# A nanobody against a DUF5615 domain

Our target was a DUF5615 domain-containing protein from Bacteroidota.

Target sequence: MKILLDENLPVKLKFNLTEFDTYTVRDMSWNSYKNGALLKAAVENEFICFITSDKNIQFQHKLSELNLSFIILNIKLLKWEYIEPLVEKLKETIKTAEIGKIYSIHN

Starting nanobody: QVQLQESGGGLVQAGGSLRLSCAASGSISNINNMGWYRQAPGKEREFVATIYRDGDTGYADSVKGRFTISRDNAKNTVYLQMNSLKPEDTAVYYCAVIAGNPSNPGLVKAYWGQGTQVTVSS

This is the structural model for those sequences.
């Protein structure tokens, strides 16, 4: 399963998702891409899941038409200590996520 | 098409040092970043260090201050200087490279080496 992590997520999250084929936006050199271009590049690069903390992504374009699943981490701060408790739920959500659907994960 | 060759592993006493290298060859394009992972017997593979094209680095907490990653972009080679080695560092060390395939340069993926054994005796 090829998984893309949004740029602002701590890199430690990638290193805690090693059971998946996990890449960051920085790994792909897509740091300057805006969301529309980013998501198009992700589909073209055979990603199946995009993980972000940006709650506004659900209101951008017709996400149901993209061959991606979307997972939003509902966290107070972009720090590892707020993400670490969500990792096990995140792994389970990745395994069951459906293409074109949006999932939100909180504590 | 992509070949990664790790070297520099071996047996060393606790407190000693080793320097690993990994040369990427074959049909490789646009190397984005290079890194090291390790796997001890009975454990999952874990991250050790990464270095990006611009020279920025990342380390696992367990190796910070003891290990230093570097790269030579002209040789497509990544290095891991391991100092103050502990028995807990005993593992097979794997090189990883994120790069595009020359046959399909827009498709980027991770490439893995076969691993080199590091054994730290007490």
């Amino acid at each position: 399963m090829k998984i893309l992590l949004d740029e602002n997520l701590p890199v430690k999250l990638k290193f805690n998702l090693t059971e998946f084929d996990t890449y960051t936006v920085r790994d792909m050199s897509w740091n300057s891409y805006k969301n529309g271009a980013l998501l198009k590049a992700a589909v073209e690069n055979e990603f199946i899941c995009f993980i972000t903390s940006d709650k506004n992504i659900q209101f951008q374009h017709k996400l149901s038409e993209l061959n991606l699943s979307f997972i939003i981490l509902n966290i107070k701060l972009l720090k590892w200590e707020y993400i670490e408790p969500l990792v096990e739920k995140l792994k389970e959500t990745i395994k069951t996520a459906e293409i074109g659907k949006i999932y939100s994960i909180h504590n | 098409q992509v070949q990664l060759q790790e070297s520099g592993g071996g047996l060393v006493q606790a407190g000693g040092s080793l320097r690993l290298s990994c040369a990427a060859s074959g049909s490789i394009s646009n190397i984005n970043n290079m890194g090291w992972y390790r796997q001890a017997p009975g454990k999952e593979r874990e991250f050790v260090a990464t270095i990006y094209r611009d020279g920025d680095t990342g380390y696992a907490d367990s190796v910070k201050g003891r290990f230093t990653i570097s790269r030579d972009n002209a040789k497509n080679t990544v290095y891991l200087q391991m100092n103050s080695l502990k028995p807990e560092d005993t593992a097979v060390y794997y090189c990883a490279v994120i790069a595009g395939n020359p046959s399909n340069p827009g498709l980027v993926k991770a490439y893995w080496g076969q691993g080199t054994q590091v054994t730290v005796s007490s």

The structures and binding effects here were all computed, and only experiments could confirm them.

## CDR1 and CDR3

The first candidate combined N33L in the binder's CDR1 with L107F in its CDR3, numbering sequentially along the chain. Following these edits, the target was predicted to be bound less well than by the baseline, our starting design. Asn33 had hydrogen-bonded to the target's Asp27, while Leu107 had rested against the target's Asn45 and Glu46. Leucine's side chain cannot form that hydrogen bond, which may have mattered. But the candidate had no reliable placement on the target, and we could not separate the two edits.

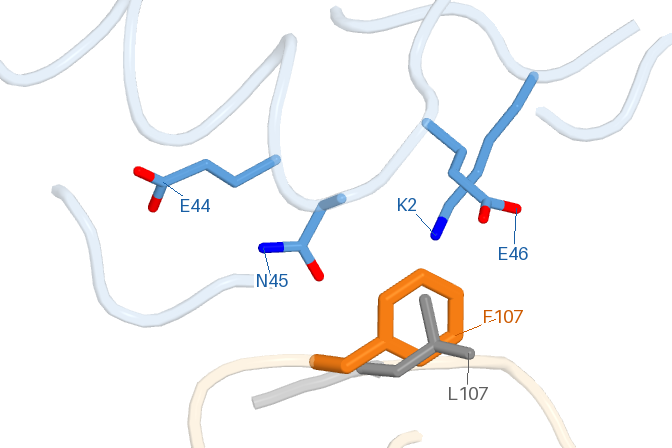
L107F beside target Lys2, Asn45 and Glu46, with the old side chain in gray, the new one in orange and target residues in blue. Only one of the repeated predictions is pictured each time, with dashes for its possible hydrogen bonds; some don't hold up in repeat predictions, and the text doesn't count them.

A110L, further along CDR3, was a predicted loss for binding. Ala110 had lain against Tyr23, on a target strand, and hydrogen-bonded to it through the backbone. You might expect leucine to suit an aromatic neighbor, yet the binding geometry became uncertain. Extra hydrocarbon alone was apparently not what this spot needed.

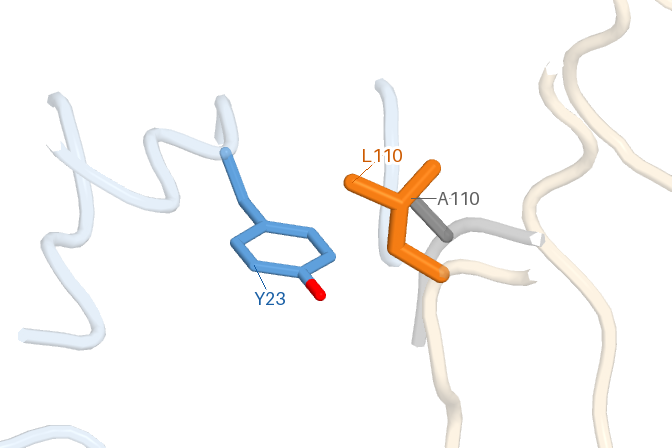
A110L beside target Tyr23.

Next came N32D with L107A, which weakened the computed affinity. In CDR1, Asn32 had hydrogen-bonded to the backbone of the target's Asp27. Aspartate would lose the amide donor and bring negative charge near an acidic residue, while alanine would offer less surface to the target's Asn45 and Glu46. Either could explain why no dependable complex emerged.

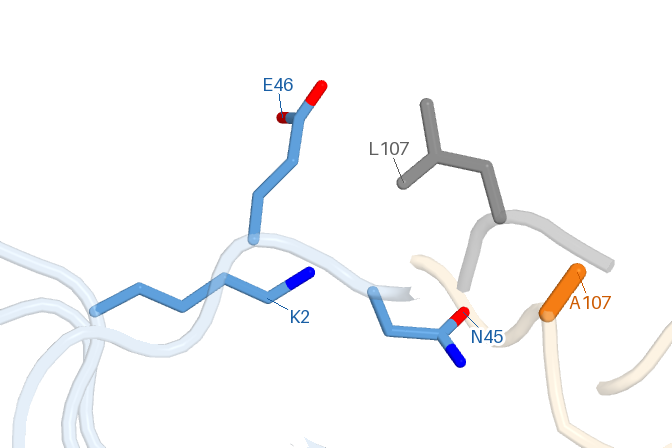
L107A beside target Lys2, Asn45 and Glu46.

With K109L in CDR3, the binder's modelled hold on the target loosened. Lys109 had only grazed the target's Tyr23, yet the leucine version could not be placed with confidence. So faint a contact did not explain the result.

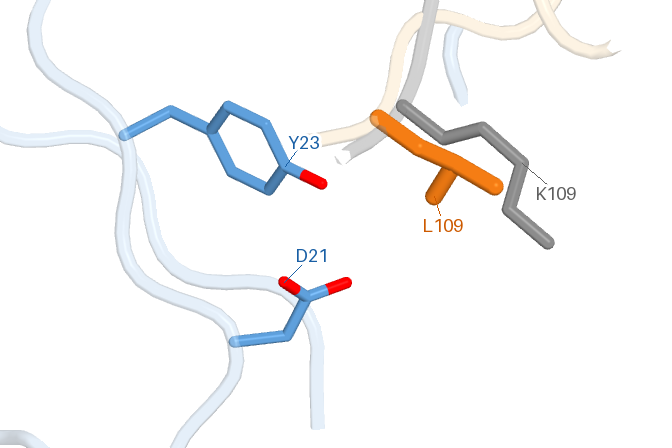
K109L beside target Asp21 and Tyr23.

The candidate carrying N33Y and V108L was compared with the baseline, and its predicted binding was judged worse. Tyrosine replaced the small amide that had bonded to the target's Asp27. Leucine replaced a CDR3 valine that had touched the target's Met28 and made backbone hydrogen bonds to its Lys2 and Asn45. Either larger side chain might have fitted poorly, but with the pose unresolved we could not tell.

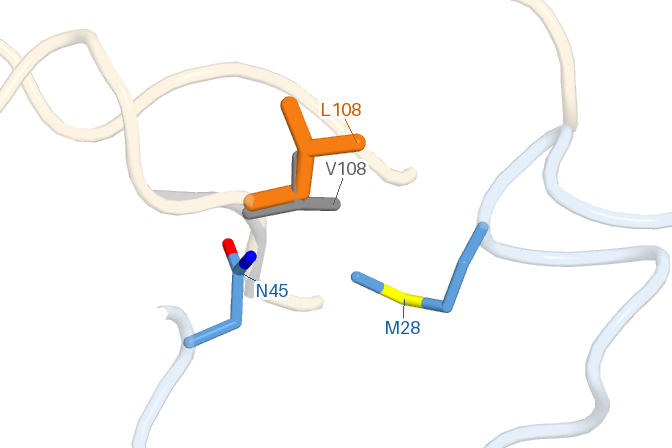
V108L beside target Met28 and Asn45.

Computed affinity after L107Y and V108I stood above that of the baseline. Tyr107 kept leucine's contacts with the target's Asn45 and Glu46 and added a hydrogen bond to Glu46, a natural partner for a hydroxyl. Ile108 preserved both backbone bonds and the contact with target Met28. Like valine, isoleucine branches at the beta carbon, which suits an extended backbone. Elsewhere, the binder's Asn32 gained a hydrogen bond to target Ser29. The credit belonged to the pair, and both edits entered the new baseline.

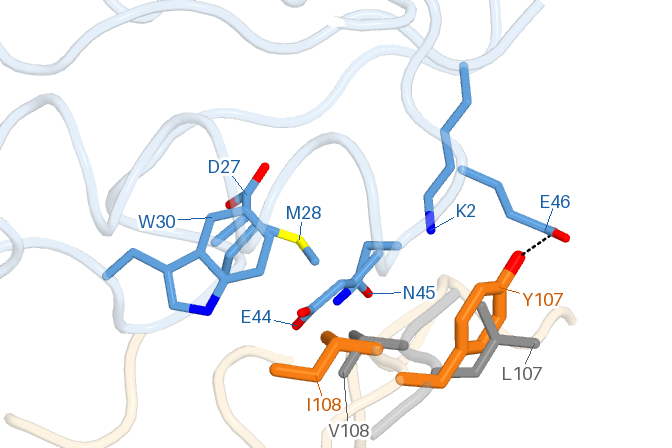
L107Y and V108I among target Lys2, Met28, Asn45 and Glu46.

## Around the target's Arg26 and Asp27

Following D56E in CDR2, the target was expected to be bound about as well as by the baseline. Glutamate, like aspartate, lay against the target's helical Arg26 and formed a salt bridge with it. Two flexible, charged side chains could presumably absorb one extra methylene. We kept Asp56.

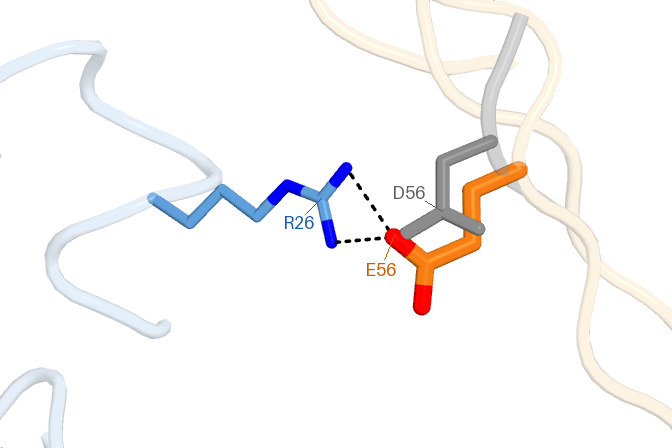
D56E beside target Arg26.

N32F together with I98H was a large predicted loss for binding. Phenylalanine could not reproduce Asn32's hydrogen bonds to the target's Asp27 backbone and Ser29. Histidine put a polar ring where Ile98, in CDR3, had nestled against target Tyr23 and Asp27. Both changes were plausible causes, and the candidate found no convincing fit.

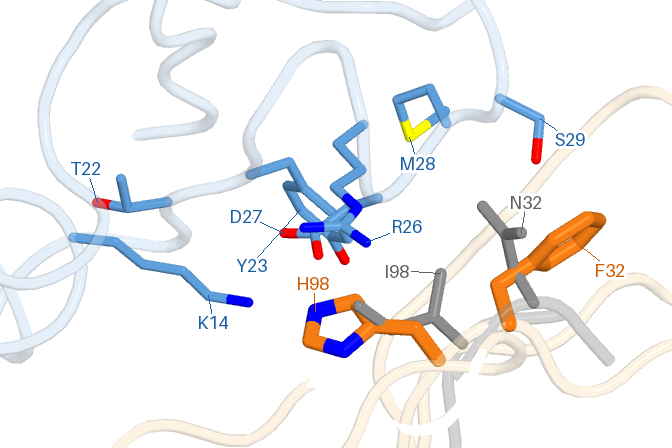
N32F and I98H near target Tyr23, Asp27 and Ser29.

Then came I28T and N32V, both in CDR1, and they sharply weakened the modelled affinity. The binder's Ile28 had made no lasting contact with the target, whereas valine at 32 removed a hydrogen-bonding amide. It was tempting to blame the valine, but threonine could have altered the loop's shape, and there was no trustworthy pose to inspect.

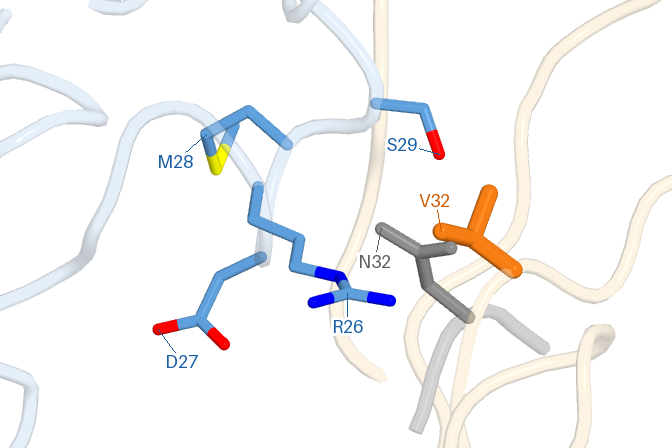
N32V near target Asp27 and Ser29.

With N33D and D56T, the predicted hold on the target loosened greatly, and the binder's position became uncertain. Consider the charges. The first edit put a carboxylate where Asn33 had bonded to the target's acidic Asp27, and the second removed a carboxylate that had paired with its Arg26. Both looked electrostatically unfavorable, though neither was tested alone.

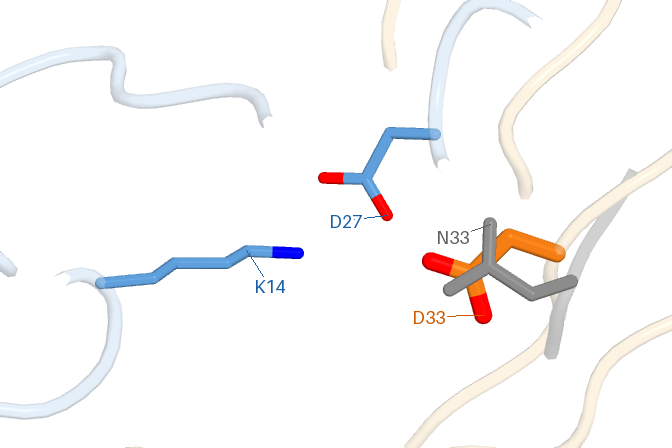
N33D near target Lys14 and Asp27.

## CDR3 along Tyr23, Asn45 and Glu46 of the target

The K109W candidate was weighed against the baseline, and its computed binding was judged far worse. Once more, replacing a lysine that hardly met the target left us without a credible complex. Leucine and tryptophan both lack its charge, so charge or polarity may have mattered here, although the contacts did not show how.

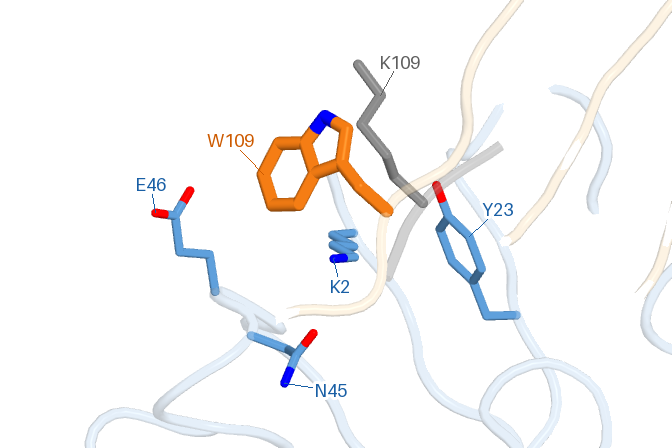
K109W near target Lys2, Tyr23 and Glu46.

Predicted affinity after Y107N stood far below that of the baseline. Tyr107 had both covered the target's Asn45 and Glu46 and hydrogen-bonded to the latter, and the asparagine candidate had no well-defined pose. Asparagine can donate hydrogen bonds too, so this single edit suggested that tyrosine's reach and broad surface were important.

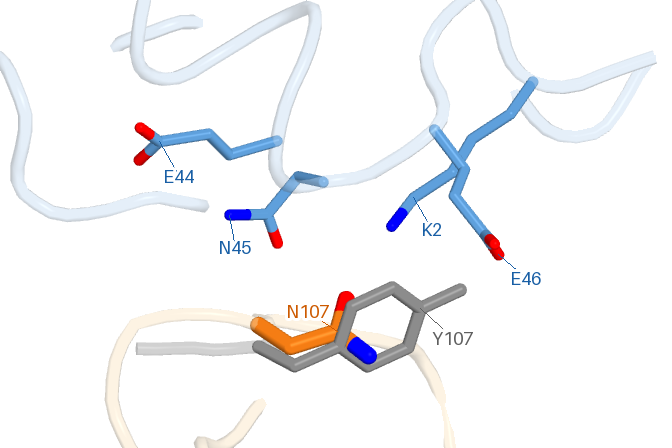
Y107N, laid onto the earlier design's pose, beside target Asn45 and Glu46.

Following A110R, the target was predicted to be bound far better than by the baseline. Arginine retained alanine's backbone bond and packing with target Tyr23, then added a salt bridge to Asp21 and a hydrogen bond to the backbone of Thr22 on the same strand. Recall that leucine had fared worse here: the likely difference was arginine's long reach and charged, hydrogen-bonding tip. The gain came despite a nearby like charge, the target's Lys14. Meanwhile, at target Asp27, the binder's Asn33 lost its hydrogen bond and its Tyr52 gained one. A110R joined the baseline.

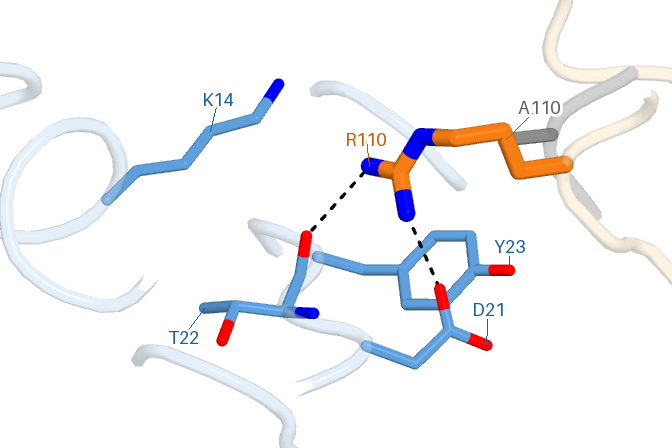
A110R among target Lys14, Asp21, Thr22 and Tyr23.

Y107S paired with R110Y was a large loss for modelled binding. Ser107 made no sustained contact with the target, and neighboring Ile108 lost its backbone bond to target Asn45. Tyr110 kept the interactions with target Thr22 and Tyr23 but gave up the Asp21 salt bridge. Both sites had shed contacts, so we could not apportion the loss.

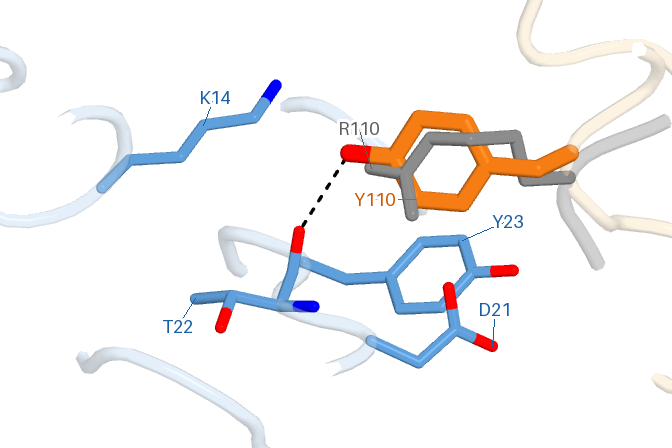
R110Y among target Lys14, Asp21, Thr22 and Tyr23.

K109R left the predicted affinity essentially as it was. Arginine, like lysine, merely brushed the target's Lys2 and Tyr23. Set beside leucine and tryptophan, this supported a preference for a flexible, positively charged side chain, even without a salt bridge to the target. Lys109 stayed.

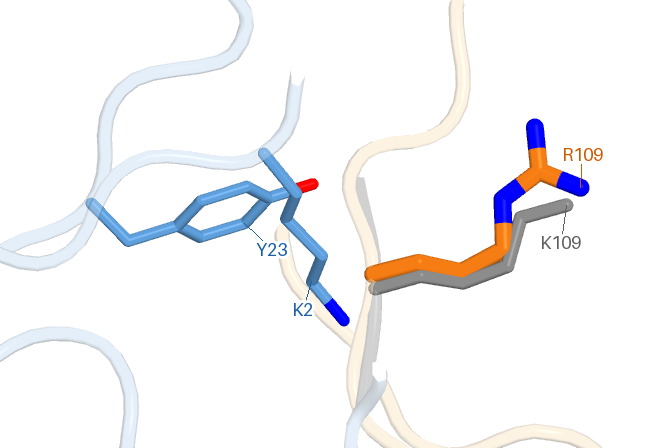
K109R near target Lys2 and Tyr23.

## CDR2 and CDR3

With Y52W and G106H, the binder's computed hold on the target tightened. In CDR2, Trp52 kept tyrosine's contact with target Arg26 and its hydrogen bond to Asp27, while the larger ring also reached the target's Val11. In CDR3, His106 made the same backbone bond to target Asn45 that glycine had. The added nonpolar contact was a plausible source of the gain, but the edits were only tested together. Both were carried forward.

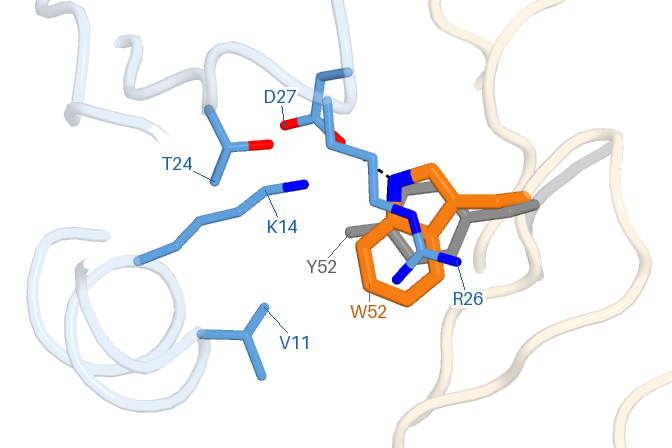
Y52W among target Val11, Arg26 and Asp27.

## What this target wants from a binder

That candidate was the best overall, carrying Y52W, G106H, L107Y, V108I and A110R. Its interface was modelled with confidence, and it was predicted to bind far better than the starting design.

Final sequence: QVQLQESGGGLVQAGGSLRLSCAASGSISNINNMGWYRQAPGKEREFVATIWRDGDTGYADSVKGRFTISRDNAKNTVYLQMNSLKPEDTAVYYCAVIAGNPSNPHYIKRYWGQGTQVTVSS

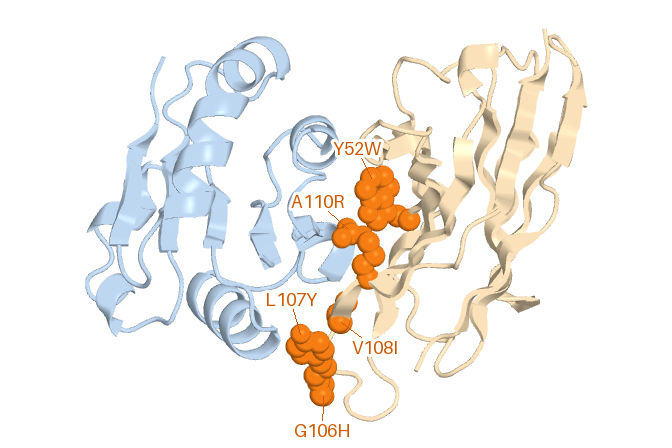
The whole final complex, with the target in pale blue, the binder in pale orange and side chains that differ from the start as orange spheres.

So, what did the predictions favor? In CDR3, they favored backbone hydrogen bonds from binder positions 106, 108 and 110 to the target's Asn45, Lys2 and Tyr23. On that frame they preferred tyrosine at 107 for target Glu46, a beta-branched hydrophobe at 108 against Met28, and arginine at 110 reaching Asp21, the clearest gain from a single edit. Position 109 accepted lysine or arginine.

Around the target's Arg26 and Asp27, the favored design had a large hydrogen-bonding aromatic at binder position 52 and acids at 54 and 56, with either acid serving at 56. It kept Asn32, Asn33 and Ile98, although these were only ever changed in paired edits. The binder's Phe47 and Thr50 lay against target Phe15, and its Asp61 formed a salt bridge with target Lys12, but none of those three was varied.

The predictions argued against short polar residues at 107, hydrophobic replacements at 109 and leucine at 110. More tentatively, they discouraged giving up the CDR1 amides or the negative charge facing the target's Arg26.